# Tuning an antibody against a MoaD/ThiS family protein

The target is a MoaD/ThiS family protein from Thermoprotei: MVKIKYIGYLAELAGRREEEFKINGKVKVKKLIEQRIKKGLEELVILVNGLPGSLETLVDDDDIVSILPVISGG

The starting antibody Fv is: VH: QVQLVQSGAEVKKPGASVKVSCKASGYTFTDFQMHWVRQAPGQGLEWMGYIKPKSGNTKYHQNFKDRVTMTRDTSISTAYMELSRLRSDDTAVYYCARMMDTDIGGHFLAYWGQGTTVTVSS VL: DIVMSQSPSSLSASVGDRVTITCKSSQSLNYSGSSYVALAWYQQKPGKSPKLLIYWASNLASGVPDRFSGSGSGTDFTLTISSLQPEDFATYYCQQRYSDVTFGQGTKLEIK

Predicted complex (target, then binder):
Amino acid sequence: MVKIKYIGYLAELAGRREEEFKINGKVKVKKLIEQRIKKGLEELVILVNGLPGSLETLVDDDDIVSILPVISGG
Amino acid sequence: QVQLVQSGAEVKKPGASVKVSCKASGYTFTDFQMHWVRQAPGQGLEWMGYIKPKSGNTKYHQNFKDRVTMTRDTSISTAYMELSRLRSDDTAVYYCARMMDTDIGGHFLAYWGQGTTVTVSS
Amino acid sequence: DIVMSQSPSSLSASVGDRVTITCKSSQSLNYSGSSYVALAWYQQKPGKSPKLLIYWASNLASGVPDRFSGSGSGTDFTLTISSLQPEDFATYYCQQRYSDVTFGQGTKLEIK
């Protein structure tokens, strides 16, 4: 199962702290989260297995995806 | 509480292999990457790679790619690191380390085994 | 690899002193467009495993005294101990997690 974790207030927005999907092959992060996060997808910080990722990052069934709220500009 | 308990010290000759074990408890073993880090005497920390315990998929640092093999046995919640073709500069303490809880959002190394001393000498 | 350079390599200080240790990365550790920084600090005492002190450059790990603080972004980072205690004499490592893992070479903090 790919695991998606919604960090901070995003858990409230998504209606859950985490969820799991069974996937075959690779899937974009966007496809996994777009039903939970309806607005502001392009402004999320996305980590895949602890590394920088994006909505376009392909993930497989053993990956951990963390979705973090944007804290404006470093 | 998360615990990582490693196998005991090893003395090896050059050219041999060593396999260090790391038994995990206090969490779901398959939910978190297991990393391996070594430290030569008087030196800094050197990252070797990680294994994803659920799939067995690995990523190795380029310096170890040809000599390291990381595996696991999910039935006993144990990770293994095997280093082959040992040489004297592989003398080090070898640590397993688990990433911190992803509820905090970071994948930094929060939980460490006690270390396994491997001595390679003729 | 992202290179992590620490300064100084060693430092002598007295109990009660304020100490600053610096770490520089060969490239920015900020995640795109954010203040999330892929940097951690670890403490290691002789014969012991490393202990996570600071994550995300400035967040204290559980159980870490508030005399420890971290700051910085981009390529320049500091660890500060505001009033040294006897148990703080150790080696300190910075670590990036932006591209795999790289540690700084360490800063040994010794009693004066």
């Amino acid at each position: 199962m790919v695991k998606i974790k919604y960090i901070g207030y995003l858990a409230e927005l998504a209606g859950r702290r985490e969820e799991e999907f069974k996937i075959n092959g690779k899937v974009k992060v966007k496809k996994l989260i777009e039903q939970r996060i309806k607005k502001g997808l392009e402004e999320l910080v996305i980590l895949v297995n602890g590394l920088p990722g994006s909505l376009e990052t392909l993930v497989d069934d053993d990956d951990i995806v963390s979705i973090l709220p944007v804290i404006s500009g470093g | 509480q998360v615990q990582l308990v490693q196998s005991g010290a090893e003395v090896k000759k050059p050219g041999a292999s060593v396999k260090v074990s790391c038994k995990a408890s206090g969490y779901t073993f398959t939910d978190f990457q297991m990393h391996w880090v070594r430290q030569a005497p008087g030196q800094g920390l050197e990252w070797m790679g990680y294994i994803k315990p659920k799939s067995g998929n690995t990523k190795y640092h380029q310096n170890f790619k040809d000599r390291v093999t990381m595996t696991r046995d999910t039935s006993i919640s144990t990770a293994y690191m095997e280093l082959s073709r040992l040489r004297s500069d592989d003398t080090a303490v070898y640590y397993c380390a688990r990433m911190m809880d992803t509820d905090i959002g970071g994948h930094f190394l929060a939980y460490w085994g006690q270390g396994t001393t491997v001595t390679v000498s003729s | 690899d992202i290179v992590m350079s620490q300064s100084p390599s060693s430092l002598s200080a007295s109990v009660g002193d304020r100490v600053t240790i610096t770490c520089k990365s060969s490239q920015s550790l900020n995640y795109s467009g954010s203040s999330y920084v892929a940097l951690a600090w670890y403490q290691q005492k002789p014969g012991k495993s490393p202990k996570l002190l600071i994550y995300w450059a400035s967040n204290l790990a559980s159980g870490v005294p508030d005399r420890f603080s971290g700051s910085g972004s981009g390529t320049d980072f500091t660890l500060t101990i505001s009033s040294l205690q006897p148990e703080d004499f150790a080696t300190y490592y910075c670590q990036q997690r932006y591209s795999d893992v790289t540690f700084g070479q360490g800063t040994k903090l010794e009693i004066k």

Every verdict on binding here, like every structure, comes from a computed prediction of the interface rather than a measurement.

## CDR-L1 and CDR-H2

Light-chain Gly33Tyr (numbering each chain sequentially) underperforms the starting design in silico. It puts an aromatic ring at a flexible point in CDR-L1, but neither version can be placed reliably on the target, so no contact explains the result.

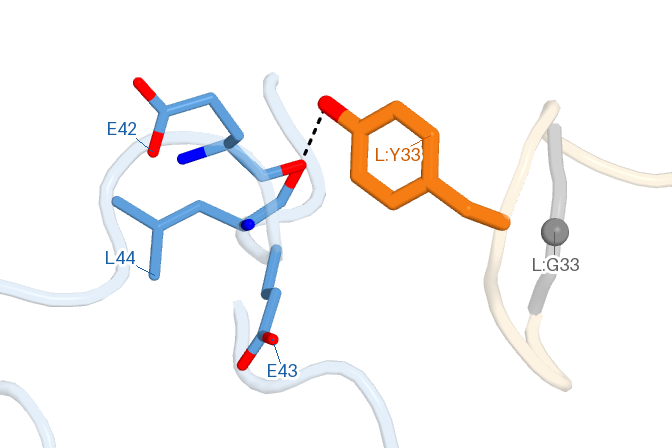
Light-chain Gly33Tyr, with the old residue in gray, the new one in orange, and target Glu42, Glu43 and Leu44 in blue. In every panel, a dashed line is a polar contact in that particular model; the text follows the consensus of the predictions, so the two can differ.

Next door, light-chain Ser34Val is predicted to diminish binding. A small hydroxyl side chain becomes a branched, greasy one, and the docking stays too uncertain to interpret.

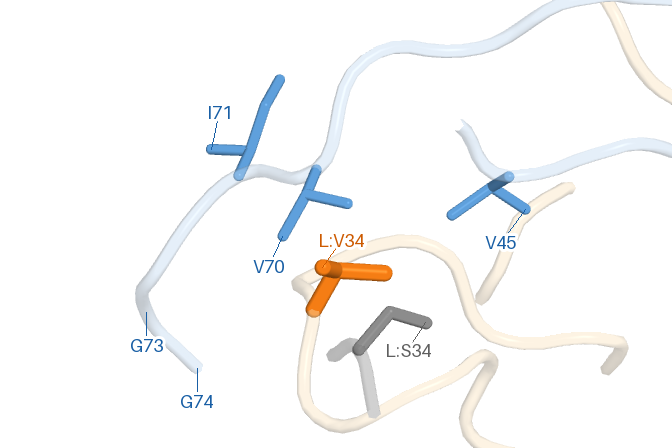
Light-chain Ser34Val with target Val45, Val70 and Ile71.

Heavy-chain Lys54Tyr, in CDR-H2, is a predicted loss. Trading a positive charge for a ring still yields no dependable picture of the complex, and the starting design stays in place.

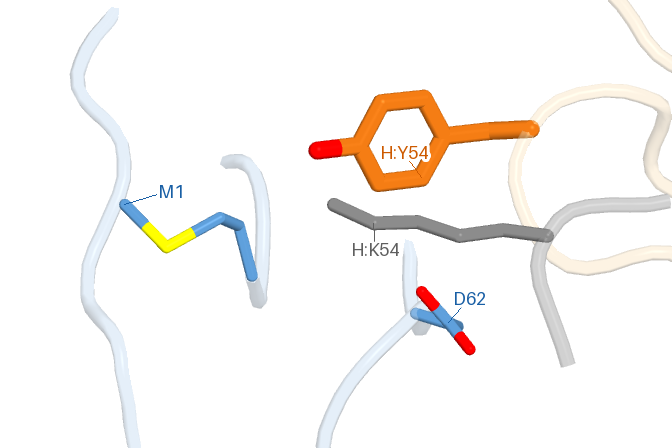
Heavy-chain Lys54Tyr with target Met1 and Asp62.

With light-chain Ala38Phe, the modelled interaction gets far stronger. The antibody now has a well-defined position, with the new CDR-L1 ring resting against target Leu47 and Pro52. Phenylalanine plausibly covers a hydrophobic patch that alanine's methyl group is too short to reach. This mutant becomes the best design so far.

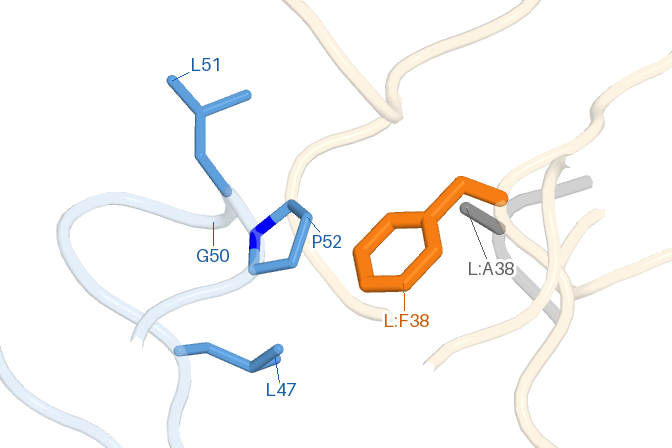
Light-chain Ala38Phe with target Leu47, Gly50, Leu51 and Pro52.

Light-chain Ser34Leu is a large predicted loss against that new benchmark. Both serine and leucine touch target Val70, so the contacts don't explain the drop. Since valine also fared poorly here, the loop may need a small or polar residue, even beside a hydrophobic neighbor.

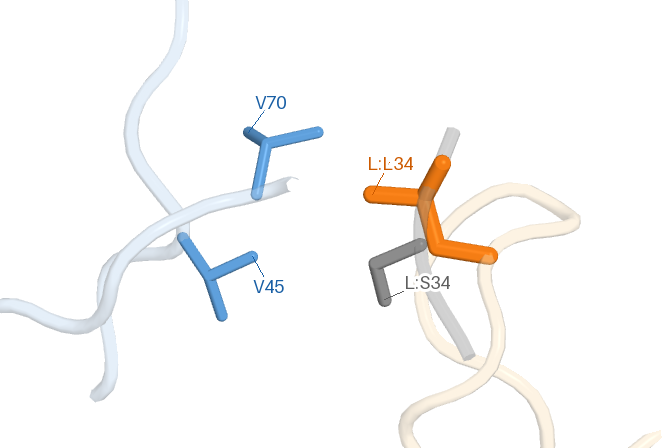
Light-chain Ser34Leu with target Val45 and Val70.

## The CDR3 loops and CDR-L1

Light-chain Tyr98Arg, in CDR-L3, weakens the modelled interaction. Either side chain lies against target Pro52. Aromatic faces stack well on proline rings, and flexible, charged arginine is probably a poorer match.

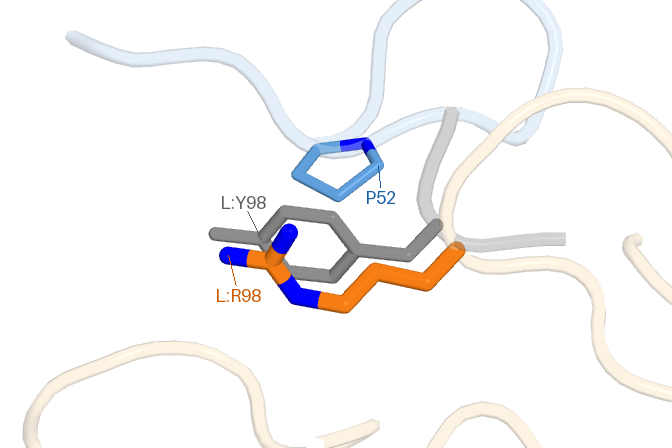
Light-chain Tyr98Arg with target Pro52.

In CDR-H3, heavy-chain Asp103Gln leaves predicted binding about the same. Aspartate only grazes target Lys5 and Ile7, while glutamine brushes these and Glu18. The negative charge seems to contribute little from such a marginal position, and the mutation is not kept.

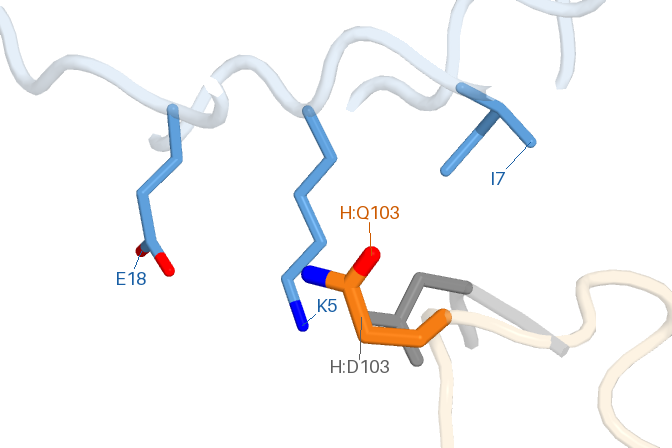
Heavy-chain Asp103Gln with target Lys5, Ile7 and Glu18.

The light-chain Tyr36Arg mutant is expected to be a weaker binder. Arginine preserves this CDR-L1 tyrosine's packing against target Val45 and Leu68 and its hydrogen bond to the Pro69 backbone. It even reaches target Ile71, whose backbone gains a hydrogen bond from light-chain Ser35. The cost of placing a charge among hydrophobic side chains may outweigh those additions.

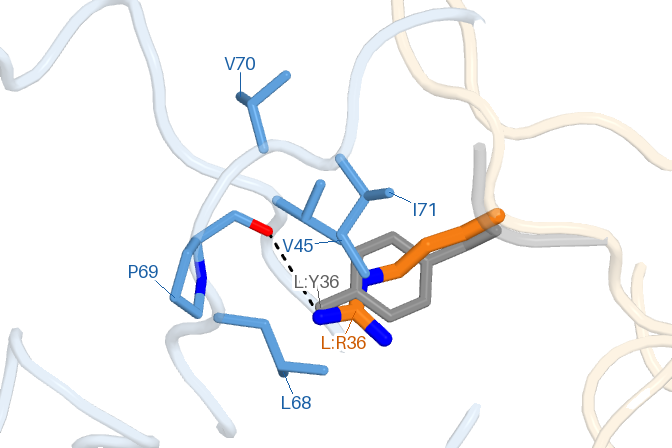
Light-chain Tyr36Arg with target Val45, Leu68, Pro69 and Ile71.

Heavy-chain Gly105Pro is predicted to boost binding. Glycine makes no lasting contact from this spot in CDR-H3, whereas proline settles against target Ile7 and Leu68. Elsewhere, heavy-chain His107 picks up target Ile64, and light-chain Phe38 picks up target Leu51. Proline adds nonpolar surface and restricts the backbone, and either effect could help. It is carried forward with light-chain Phe38.

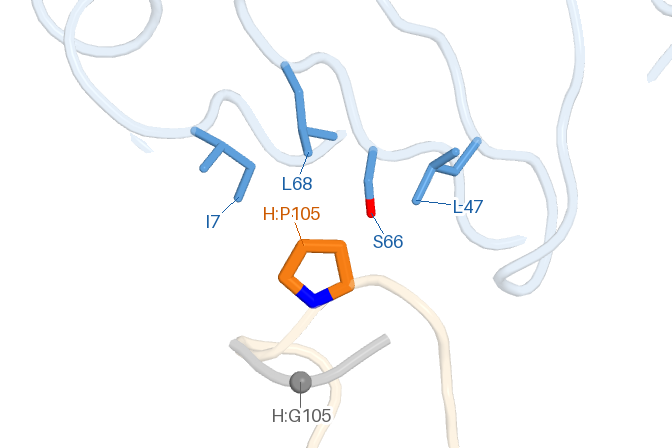
Heavy-chain Gly105Pro, with the old binder laid onto the new pose, beside target Ile7, Leu47, Ser66 and Leu68.

Light-chain Ser35Gly makes little difference in silico. Serine skims target Ile71 and Ser72, and glycine skims only Ile71. Light-chain Ser34 gains a backbone-to-backbone hydrogen bond with target Ile71, while light-chain Phe38 loses target Leu51. These shifts may cancel, and serine stays.

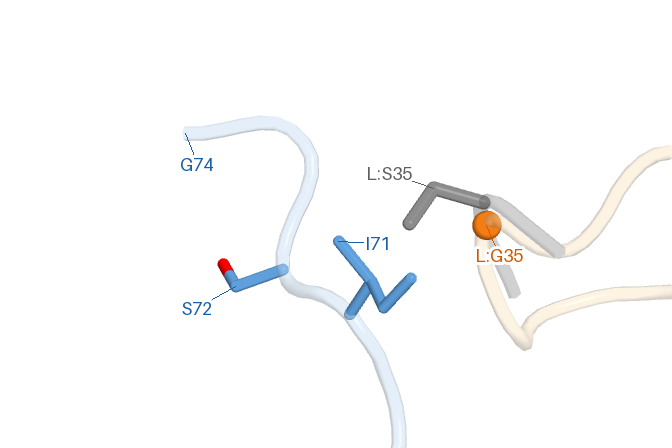
Light-chain Ser35Gly with target Ile71, Ser72 and Gly74.

Heavy-chain Thr102Glu is predicted to bind about as well as the best design so far. Threonine hydrogen-bonds to target Lys5 and sits against Lys5 and Ile64. Glutamate instead forms salt bridges with target Lys3 and Lys5, plus a backbone hydrogen bond to Lys5, but it also approaches target Glu18. Repulsion and lost packing may offset the attraction, so threonine remains.

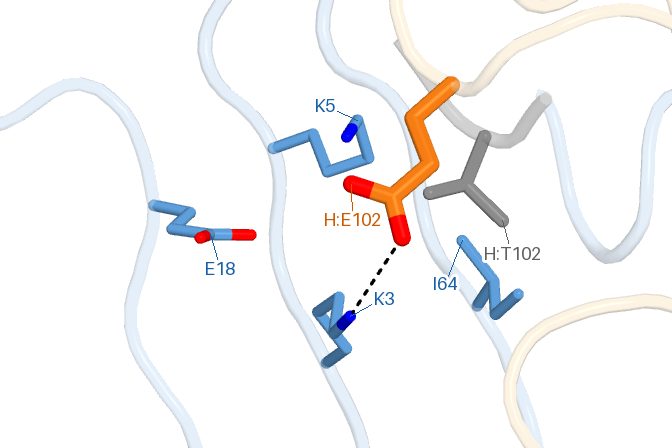
Heavy-chain Thr102Glu with target Lys3, Lys5, Glu18 and Ile64.

With light-chain Tyr98Trp, the modelled interaction holds steady. Tryptophan leans on target Pro52 just as tyrosine does. Together with the arginine result, this suggests that an aromatic face matters here and that a larger one adds little. Tyrosine is retained.

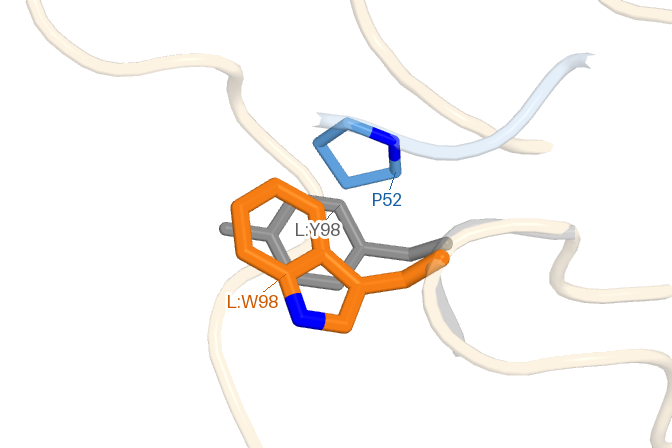
Light-chain Tyr98Trp with target Pro52.

## CDR-H1 and CDR-H2

Heavy-chain Gln33Met outperforms the best design so far in silico. Glutamine hardly reaches target Asn49 from CDR-H1, while methionine fits against it. Although asparagine is polar, a pliable nonpolar side chain may fill the space beside it without burying a second amide. The mutation joins light-chain Ala38Phe + heavy-chain Gly105Pro.

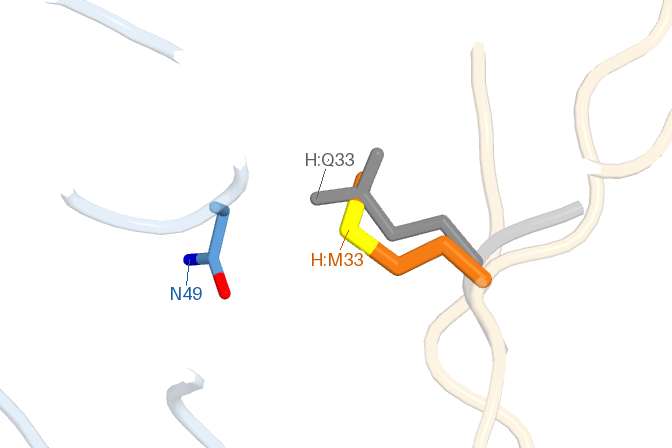
Heavy-chain Gln33Met with target Asn49.

Heavy-chain Asn57Tyr brings no clear predicted gain or loss. Asparagine's hydrogen bond to target Asp62 gives way to a glancing contact, and heavy-chain Lys52 stops packing against the same aspartate. These particular CDR-H2 contacts appear dispensable, but tyrosine offers no advantage and is dropped.

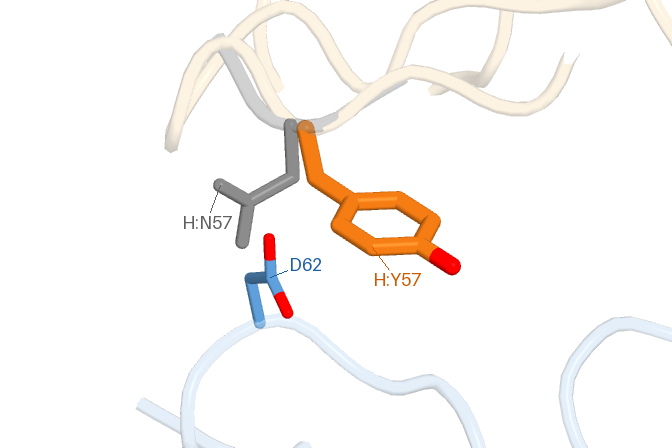
Heavy-chain Asn57Tyr with target Asp62.

## The target's tail and first strand

Light-chain Ser35Gly, now in the presence of heavy-chain Met33, is again neutral in silico. In this background serine hydrogen-bonds to the backbone of target Ser72, while glycine just brushes Ile71. Light-chain Ser34 may compensate, as it gains packing against target Val45 and a backbone-to-backbone hydrogen bond with Ile71. The design keeps its serine.

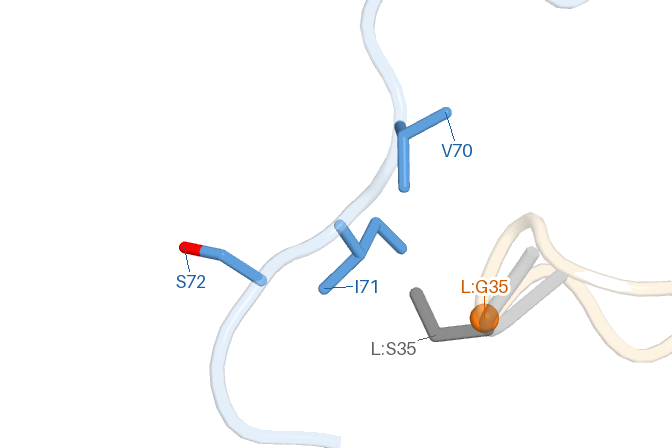
Light-chain Ser35Gly with target Val70, Ile71 and Ser72.

In the same background, heavy-chain Thr102Glu leaves expected binding essentially unchanged. A salt bridge to target Lys5 replaces threonine's hydrogen bond and packing there, with target Glu18 again close by. Heavy-chain His107 also loses its hydrogen bond to the target's Gly50 backbone and its contact with Ile64. The charge pair seems only to cover these costs, and glutamate is not adopted.

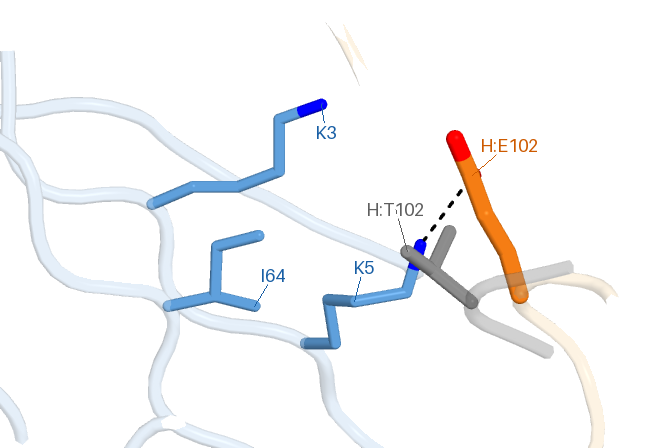
Heavy-chain Thr102Glu with target Lys3, Lys5 and Ile64.

## The target's Asn49 loop

Light-chain Arg97Tyr is on a par with the best design so far in silico. The CDR-L3 arginine hydrogen-bonds to the backbone of target Asn49 and lies along Leu51, whereas tyrosine only grazes Gly50 and Leu51.

The heavy-chain contacts shift too. Its Lys52 gains hydrogen bonds to target Asn49 and the Asp62 backbone, and its Asn57 replaces its Ser55 in packing against target Asp62. Heavy-chain His107 loses its packing with target Asn49 and its bond to the Gly50 backbone. The exchange appears roughly even, and arginine stays.

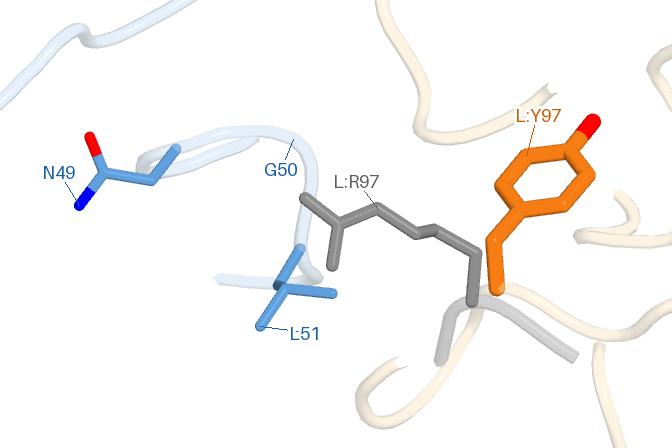
Light-chain Arg97Tyr with target Asn49, Gly50 and Leu51.

## The whole interface

The overall best design is light-chain Ala38Phe + heavy-chain Gly105Pro + heavy-chain Gln33Met. Its interface is modelled with confidence, and it is expected to be a far stronger binder than the starting antibody.

Its sequence is: VH: QVQLVQSGAEVKKPGASVKVSCKASGYTFTDFMMHWVRQAPGQGLEWMGYIKPKSGNTKYHQNFKDRVTMTRDTSISTAYMELSRLRSDDTAVYYCARMMDTDIPGHFLAYWGQGTTVTVSS VL: DIVMSQSPSSLSASVGDRVTITCKSSQSLNYSGSSYVFLAWYQQKPGKSPKLLIYWASNLASGVPDRFSGSGSGTDFTLTISSLQPEDFATYYCQQRYSDVTFGQGTKLEIK

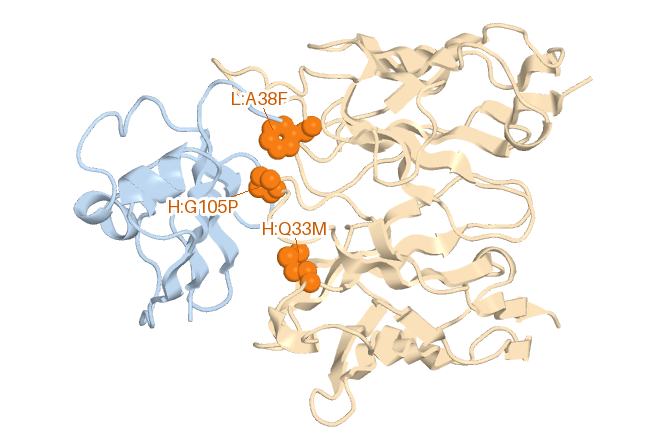
The final complex, with the target in pale blue, the binder in pale orange and the side chains that differ from the start as orange spheres.

Above all, the predictions favor aromatic cover for the target's hydrophobic surface. Light-chain Phe38, the source of the largest gain, meets target Leu47, Leu51 and Pro52. Around it, light-chain Tyr31, Tyr36, Trp56 and Tyr98 together cover target Val45, Leu47, Pro52, Leu68 and Ile71. On the heavy chain, the preference is for nonpolar packing: a rigid proline at 105, which ends up against target Leu47 and Leu68, and a flexible methionine at 33, against target Asn49.

The polar contacts look more negotiable. Heavy-chain Lys52 forms salt bridges with target Asp62 and Asp63, and heavy-chain His107 bonds to the target backbone at Asn49 and Gly50, though neither is tested by mutation. Heavy-chain Asn57 and Thr102 and light-chain Ser35 and Arg97 each tolerate a replacement without benefiting from it.

The predictions argue against arginine in place of light-chain Tyr36 or Tyr98, and against branched hydrophobic residues in place of light-chain Ser34. Tyrosine at light-chain 33 or heavy-chain 54 is also disfavored, though on the evidence of uncertain structures. New salt bridges near target Lys5, where Glu18 lies close, bring no predicted gain, so the better prospect is a well-fitted nonpolar side chain where contact is thin.